The target was a plasmid stabilization system protein from Candidatus Jettenia: MAWTIAFKKDVFKFLDKQDAKVQERIKESLRTLLACLNKGTMPQSEIDIKRLKGKRKGFMRMRIGKIRLLFKIETSLQKVTIYAINGFVAQSRINI

The starting binder was a nanobody, numbered here sequentially along its chain: EVQLLESGGGLVQPGGSLRLSCAASGRTFSIFEMGWFRQAPGKGREFVATISKTGSNTYYGDSVKGRFTISRDNSKNTAYLQMNSLRAEDTAVYYCAAQGLKGISPYDPNSYDYWGQGTQVTVSS

Modelled complex:
């Protein structure tokens, strides 16, 4: 099984402007998530992930130091989509 | 766009060593993660190693872990693969590959955007 990760356009633009250390930390955390999903598991202690409730039900948040990623996991598509970093960049593209 | 050129392949006896080089030209080398893959006759491309753009993170295929070392020198736009304790099963064409920011998996050839033409490594008595 092969899970994929996609970025909303504005999120990628923001990520592209970060320094290499920040980019590497984010990529490493996403790699850990993919490895777990490919095994059919969720990360437990290696990544700080939380399921969101209320208005954002269906979204998850990953914390990487000071960085917060908002994302969805679509199991039927085997796809993870990154909707926001720190909540500021991708807000203009998020429906509801 | 980046062009990649491998060198350093050749014939070596079992237990020997080789160092492969991957010289990059075109776009800035430092923005890419660099990987090595290999392909033996009649087989698909097998993951060998990957190194992050700063050199801080490395990944190795299980069959080469402990024997091969990936490195890079961004000032020379070059990635390296030091291969020690070579075995007959290491015989393959070795490819250098570059992964941009959108690529996530270190192991999947499809996550790499640019490829070299390959260099032959033959381990034989």
């Amino acid at each position: 099984m092969a899970w994929t990760i996609a970025f909303k356009k504005d999120v990628f633009k923001f990520l592209d402007k970060q320094d290499a250390k920040v980019q590497e930390r984010i990529k490493e955390s996403l790699r850990t998530l993919l490895a777990c999903l490919n095994k059919g598991t969720m990360p437990q202690s290696e990544i700080d992930i939380k399921r969101l409730k209320g208005k954002r039900k269906g979204f998850m948040r990953m914390r990487i130091g000071k960085i917060r990623l908002l994302f969805k996991i679509e199991t039927s598509l085997q796809k993870v989509t990154i909707y926001a970093i720190n909540g500021f960049v991708a807000q203009s593209r998020i429906n509801i | 766009e980046v062009q990649l050129l491998e060198s350093g392949g050749g014939l070596v006896q079992p237990g020997g060593s080789l160092r492969l080089s991957c010289a990059a030209s075109g776009r800035t080398f430092s923005i890419f993660e660099m990987g090595w893959f290999r392909q033996a006759p009649g087989k698909g491309r097998e993951f060998v190693a990957t190194i992050s753009k700063t050199g801080s993170n490395t990944y190795y295929g299980d069959s080469v872990k402990g024997r091969f070392t990936i490195s890079r020198d961004n000032s020379k736009n070059t990635a390296y693969l030091q291969m020690n304790s070579l075995r007959a099963e290491d015989t393959a064409v070795y490819y250098c590959a570059a992964q941009g920011l959108k690529g996530i998996s270190p192991y999947d050839p499809n996550s790499y955007d640019y490829w070299g033409q390959g260099t032959q490594v033959t381990v034989s008595s």

The site was largely helical. One part offered the target's hydrophobic Phe12, Leu15, Leu30 and Leu34, with Ile5 and Phe7 from a strand. The other was polar, with Gln23, the acidic Glu24 and Glu28, and the basic Lys27 and Arg31. The nanobody's CDR2 loop faced the glutamates, while CDR3 reached across the basic and hydrophobic residues. Every structure and outcome here was computed, and none was tested in the laboratory.

## Candidate 1: S52K

We began in CDR2, where the binder's Ser52 lay against the target's Glu24 and hydrogen-bonded to it. S52K was predicted to diminish binding sharply, and no reliable complex emerged. Lysine beside glutamate sounds attractive, but there was probably too little room for so long a side chain.

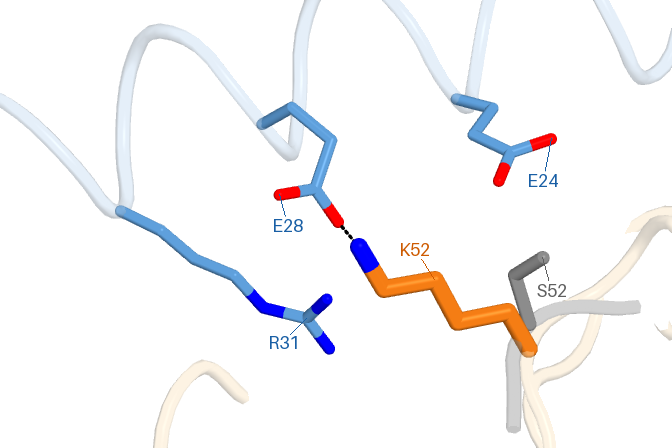
S52K near the target's Glu24, Glu28 and Arg31, with the old side chain gray, the new one orange and target residues blue. Only one of the repeated predictions is pictured each time, with dashes for its possible hydrogen bonds; the text counts only contacts that most of the models share.

## Candidate 2: S105D

In CDR3, Ser105 only grazed the target's Arg31. With S105D, the candidate ranked better and became the current lead. The aspartate rested against the target's Leu34. That added contact may have helped, as might a negative charge near basic residues, although no salt bridge appeared.

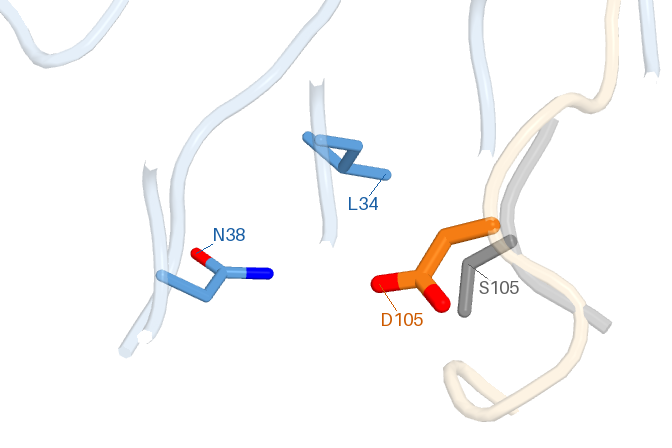
S105D with the target's Leu34 and Asn38.

## Candidate 3: Q99R

The binder's Gln99 hydrogen-bonded to the target's Lys27 and Arg31. Q99R ranked far worse, leaving the binding arrangement uncertain. Glutamine can accept hydrogen bonds from these basic residues, whereas arginine cannot, and its positive charge would probably repel them.

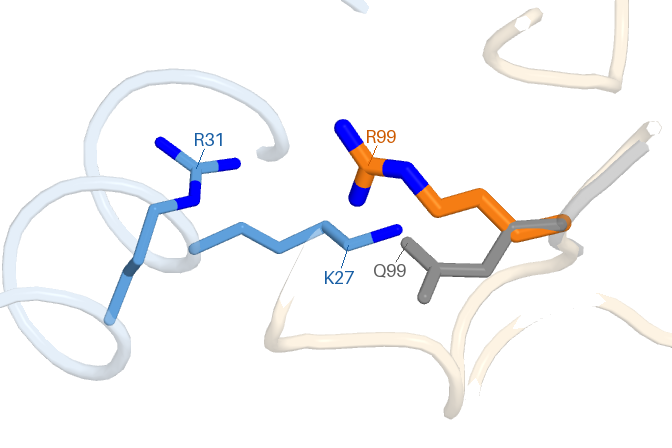
Q99R beside the target's Lys27 and Arg31.

## Candidate 4: K102R

Further along CDR3, Lys102 leaned on the target's Phe12. K102R was predicted to boost binding, and it joined S105D in the current lead. The partner was still Phe12, so the contacts alone did not explain the gain. Arginine's flat guanidinium group may simply suit an aromatic ring better.

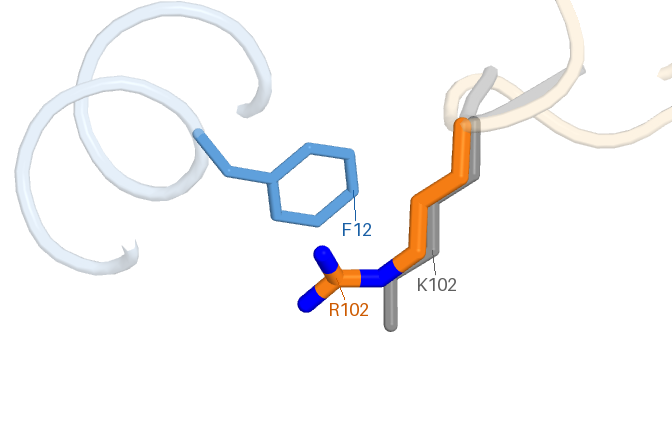
K102R next to the target's Phe12.

## Candidate 5: T50R/K53Y/L101V/I104L

These substitutions spanned two loops. In CDR2, Thr50 brushed the target's Arg31, while Lys53 touched Ala20 and hydrogen-bonded to Gln23 and, through backbone, Glu24. In CDR3, Leu101 nestled against the target's Phe12, Leu15, Asp16 and Gln23, and Ile104 against Ile5, Phe7, Lys27, Leu30 and Arg31.

The combination ranked far worse than the current lead and had no dependable placement. Positive charge near Arg31 or poorer hydrophobic fit could have been responsible, but this candidate could not separate the causes.

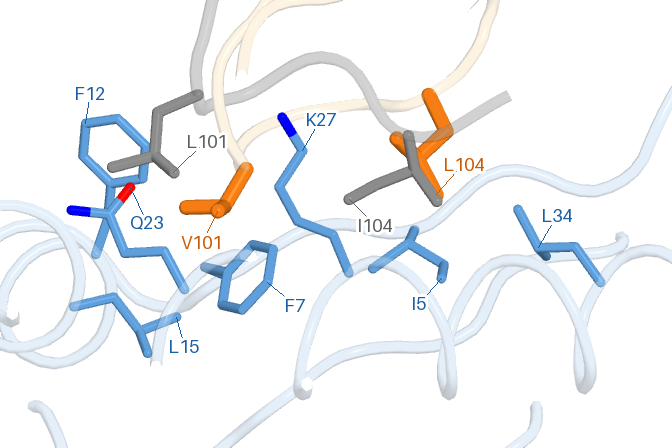
L101V/I104L among the target's Ile5, Phe7, Phe12, Leu15 and Leu34.

## Candidate 6: K53M

Here the binder's Lys53, with its contacts to the target's Ala20, Gln23 and Glu24, was replaced alone. Predicted binding diminished greatly with K53M. Methionine still touched Gln23 and kept the backbone hydrogen bond to Glu24, but the hydrogen bond to Gln23 was gone. Other contacts shifted too: the binder's Ile104, for example, left Phe7 and gained Leu34. Lysine's charged, hydrogen-bonding tip seemed to matter beyond its length.

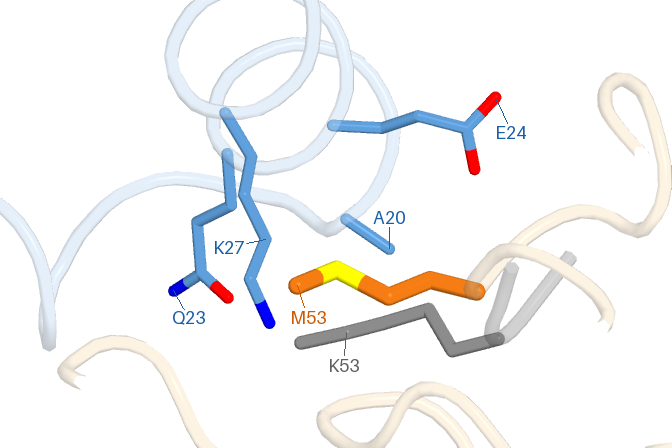
K53M with the target's Ala20, Gln23, Glu24 and Lys27.

## Candidate 7: I31S

Over in CDR1, the binder's Ile31 had no lasting contact with the target. I31S ranked about the same, and the current lead was retained. Serine made no steady contact either, which fitted a position outside the interface.

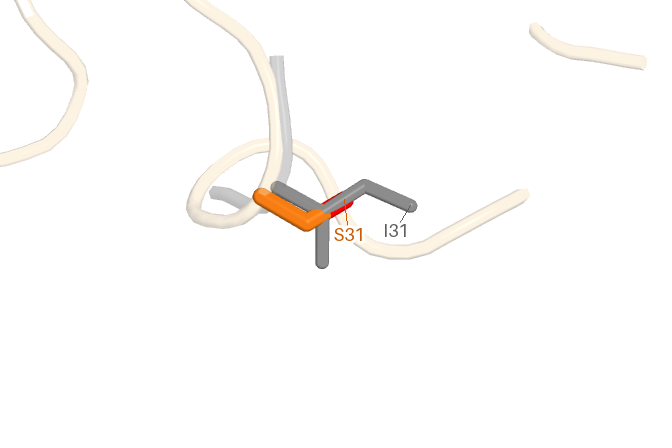
I31S, with no target residue near enough to draw.

## Candidate 8: I31S/E33D/T54S/N57F

I31S now returned with three companions. The binder's Glu33 formed a salt bridge with the target's Arg31 but sat near the like-charged Glu28. Thr54 touched and hydrogen-bonded to Glu24, and Asn57 lay against Glu28.

Together they were predicted to boost binding, and all four entered the current lead. Asp33 formed salt bridges with both Lys27 and Arg31, though it was now close to Glu24 as well as Glu28. Ser54 preserved the hydrogen bonds, and Phe57 spread over both glutamates, while Lys53 lost its packing against Ala20 and Glu24. The extra salt bridge and broader aromatic contact were plausible contributors, but neither was isolated. Only I31S had been tried alone, with no clear effect.

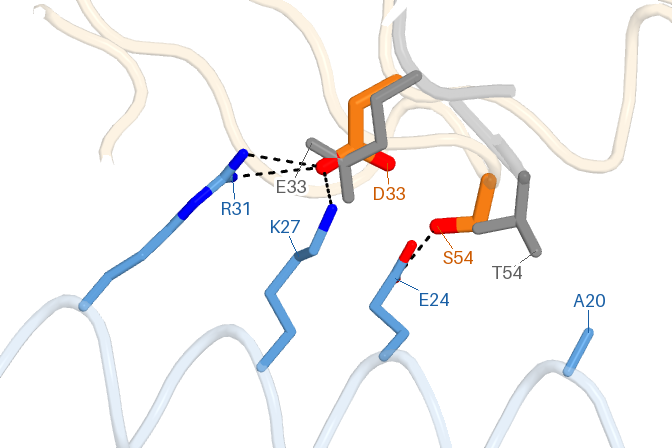
E33D/T54S with the target's Ala20, Glu24, Lys27 and Arg31.

## Candidate 9: S54D/F57D/Y59E/L101I

In CDR2, Ser54 hydrogen-bonded to the target's Glu24, Phe57 covered Glu24 and Glu28, and Tyr59 hydrogen-bonded to Glu28 while resting on it and Arg31. In CDR3, Leu101 still sat by Phe12 and Leu15.

This candidate ranked far worse and yielded no trustworthy complex. Three new carboxylates facing the target's glutamates suggested repulsion, although the lost aromatic rings and the altered branching at position 101 could also have contributed.

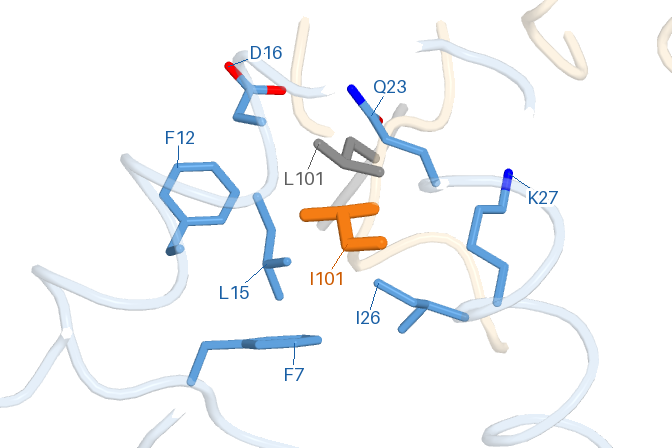
L101I among the target's Phe7, Phe12, Leu15, Asp16 and Gln23.

## Candidate 10: G100A

The binder's Gly100 made a backbone hydrogen bond to the target's Lys27. G100A left predicted binding essentially unchanged and was not carried forward. Alanine kept that bond, so a methyl group apparently fitted without adding anything useful.

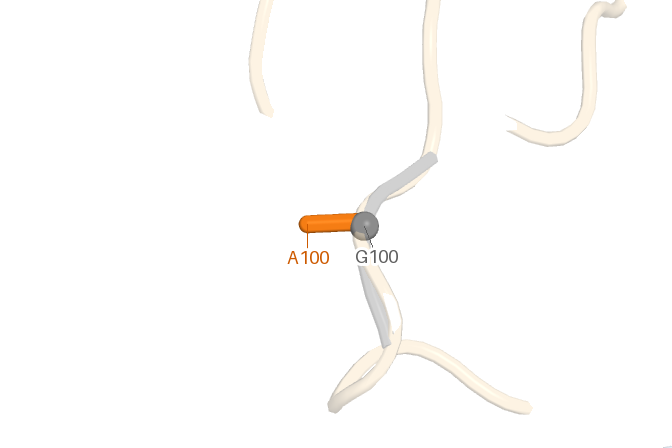
G100A, with no target residue drawn nearby.

## Candidate 11: D105F

We came back to the binder's Asp105, which rested on the target's Leu34. D105F was predicted to diminish binding severely, and the nanobody could no longer be placed with confidence. Despite the hydrophobic neighbor, the ring may have been too bulky, and any benefit of the negative charge was lost.

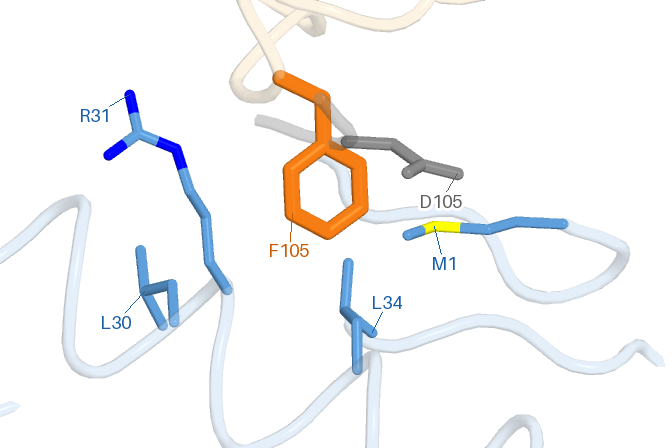
D105F near the target's Met1, Leu30, Arg31 and Leu34.

## Candidate 12: D105G

The same aspartate against the target's Leu34 next became glycine. D105G ranked worse, though the drop was milder than with phenylalanine. Glycine scarcely reached Leu34, and the binder's Lys53 lost its backbone hydrogen bond to Glu24. Since aspartate outranked serine, phenylalanine and glycine, this position seemed to favor a compact side chain, perhaps specifically an acidic one.

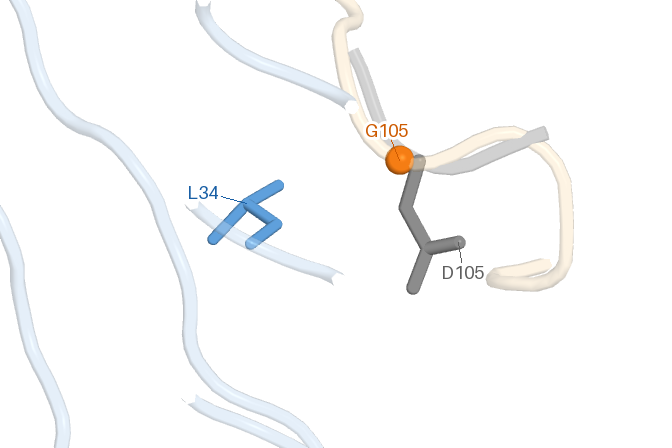
D105G beside the target's Leu34.

## Candidate 13: I104L

The binder's Ile104 fitted among the target's Ile5, Phe7, Lys27, Leu30 and Arg31, with a backbone hydrogen bond to Arg31. On its own, I104L ranked far worse. Leucine retained that bond and the contacts with Ile5 and Lys27, but stopped packing against Phe7, Leu30 and Arg31. These side chains are isomers, so shape was the likely issue. This substitution might have been enough to explain candidate 5, though that did not clear its companions.

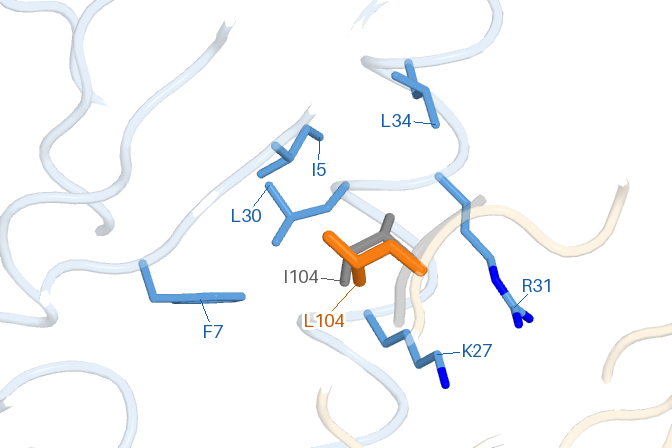
I104L among the target's Ile5, Phe7, Lys27, Leu30, Arg31 and Leu34.

## Candidate 14: P106K

Nearby in CDR3, Pro106 lay against the target's Arg31. A large fall in predicted binding followed P106K. Lysine hardly met Arg31, the binder's Tyr59 lost its own contact there, and Lys53 lost its backbone hydrogen bond to Glu24. Removing proline may have loosened the loop, while lysine brought a like charge toward the arginine.

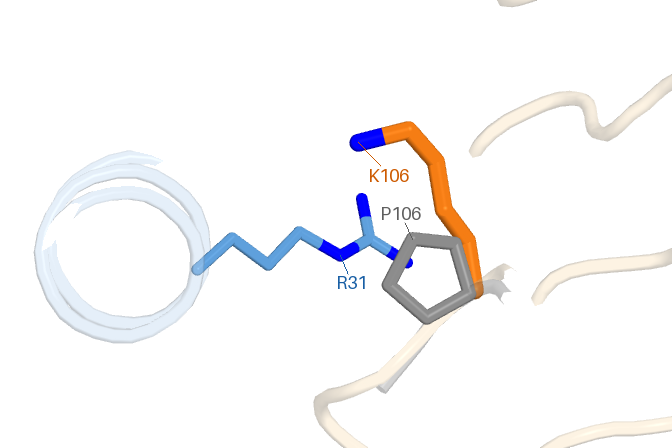
P106K next to the target's Arg31.

## Candidate 15: S56T

In CDR2, Ser56 just skimmed the target's Glu24. The S56T candidate ranked roughly level with the current lead, which stayed in place. Threonine's contact was equally faint, suggesting that an extra methyl group mattered little at this edge.

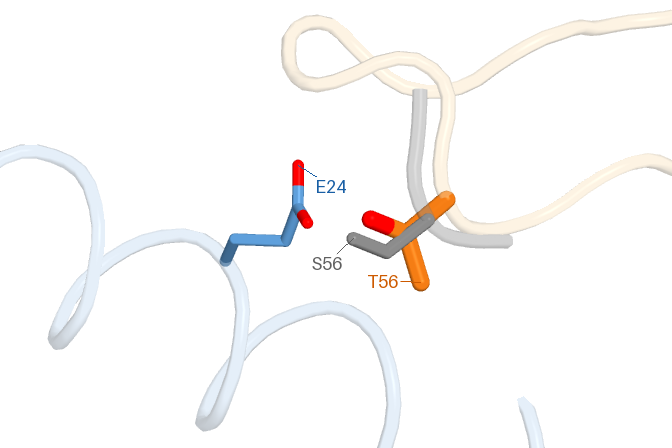
S56T near the target's Glu24.

## Candidate 16: G100W

Gly100, the binder residue whose backbone hydrogen-bonded to the target's Lys27, was now exchanged for tryptophan. G100W ranked far worse, with no convincing bound arrangement. Alanine had been tolerated, so glycine itself did not seem essential. More likely, the large indole ring had nowhere to go.

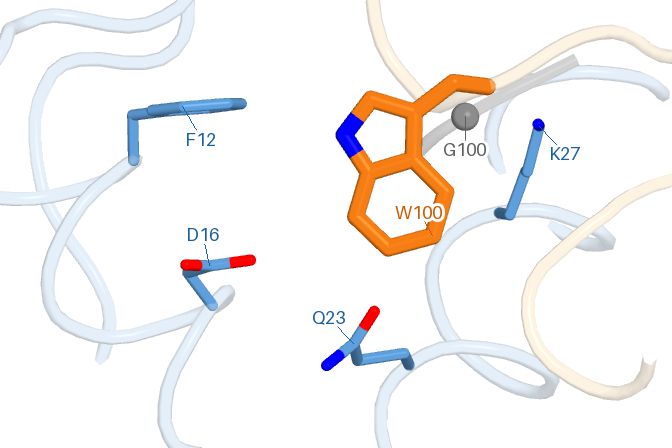
G100W with the target's Phe12, Asp16, Gln23 and Lys27.

## Candidate 17: S52L

The binder's Ser52 still hydrogen-bonded to the target's Glu24. S52L was predicted to diminish binding markedly. Leucine touched Glu24 but could not make that bond. Although Lys53 regained contact with Ala20, the binder's Asp33 lost its salt bridge to Arg31, and Gln99 its hydrogen bond to Lys27. Taken with the lysine result, this suggested a tight space suited to a small hydroxyl side chain.

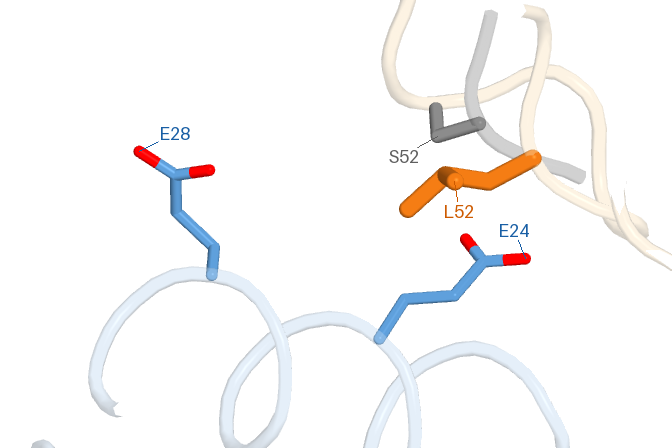
S52L beside the target's Glu24 and Glu28.

## The final design and its interface

The best design overall was candidate 8, which carried I31S/E33D/T54S/N57F/K102R/S105D: EVQLLESGGGLVQPGGSLRLSCAASGRTFSSFDMGWFRQAPGKGREFVATISKSGSFTYYGDSVKGRFTISRDNSKNTAYLQMNSLRAEDTAVYYCAAQGLRGIDPYDPNSYDYWGQGTQVTVSS

It ranked far better than the starting nanobody, and its interface was predicted with confidence.

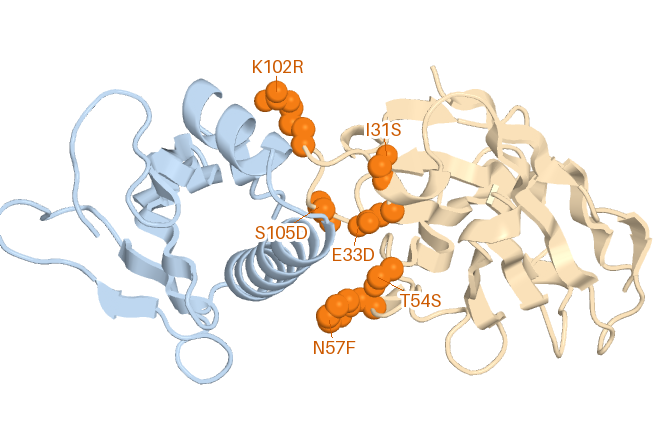
The whole final complex, with the target pale blue, the binder pale orange and side chains that differ from the start as orange spheres.

So what did this target want? On its hydrophobic side, the predictions favored a precise fit from CDR3: isoleucine at binder position 104 against the target's Ile5, Phe7 and Leu30, arginine at 102 on Phe12, and aspartate at 105 by Leu34. Leu101 also contributed contacts, though it was never changed alone.

Around the target's Lys27 and Arg31, the predictions favored the binder's Gln99 as a hydrogen-bond acceptor, glycine or alanine at 100, and proline at 106. Asp33 supplied salt bridges there. Facing the target's Gln23, Glu24 and Glu28, they favored a small hydroxyl at binder position 52 and lysine at 53, supported by Ser54, Phe57 and Tyr59. The evidence for positions 33, 54, 57 and 59 came only from contacts and combined substitutions.

The predictions argued against bulk at binder positions 52, 100 and 105, positive charge at 99 or 106, and probably clustered acids opposite the target's glutamates. Even the conservative-looking I104L was costly, so they favored preserving side-chain shape as well as chemistry.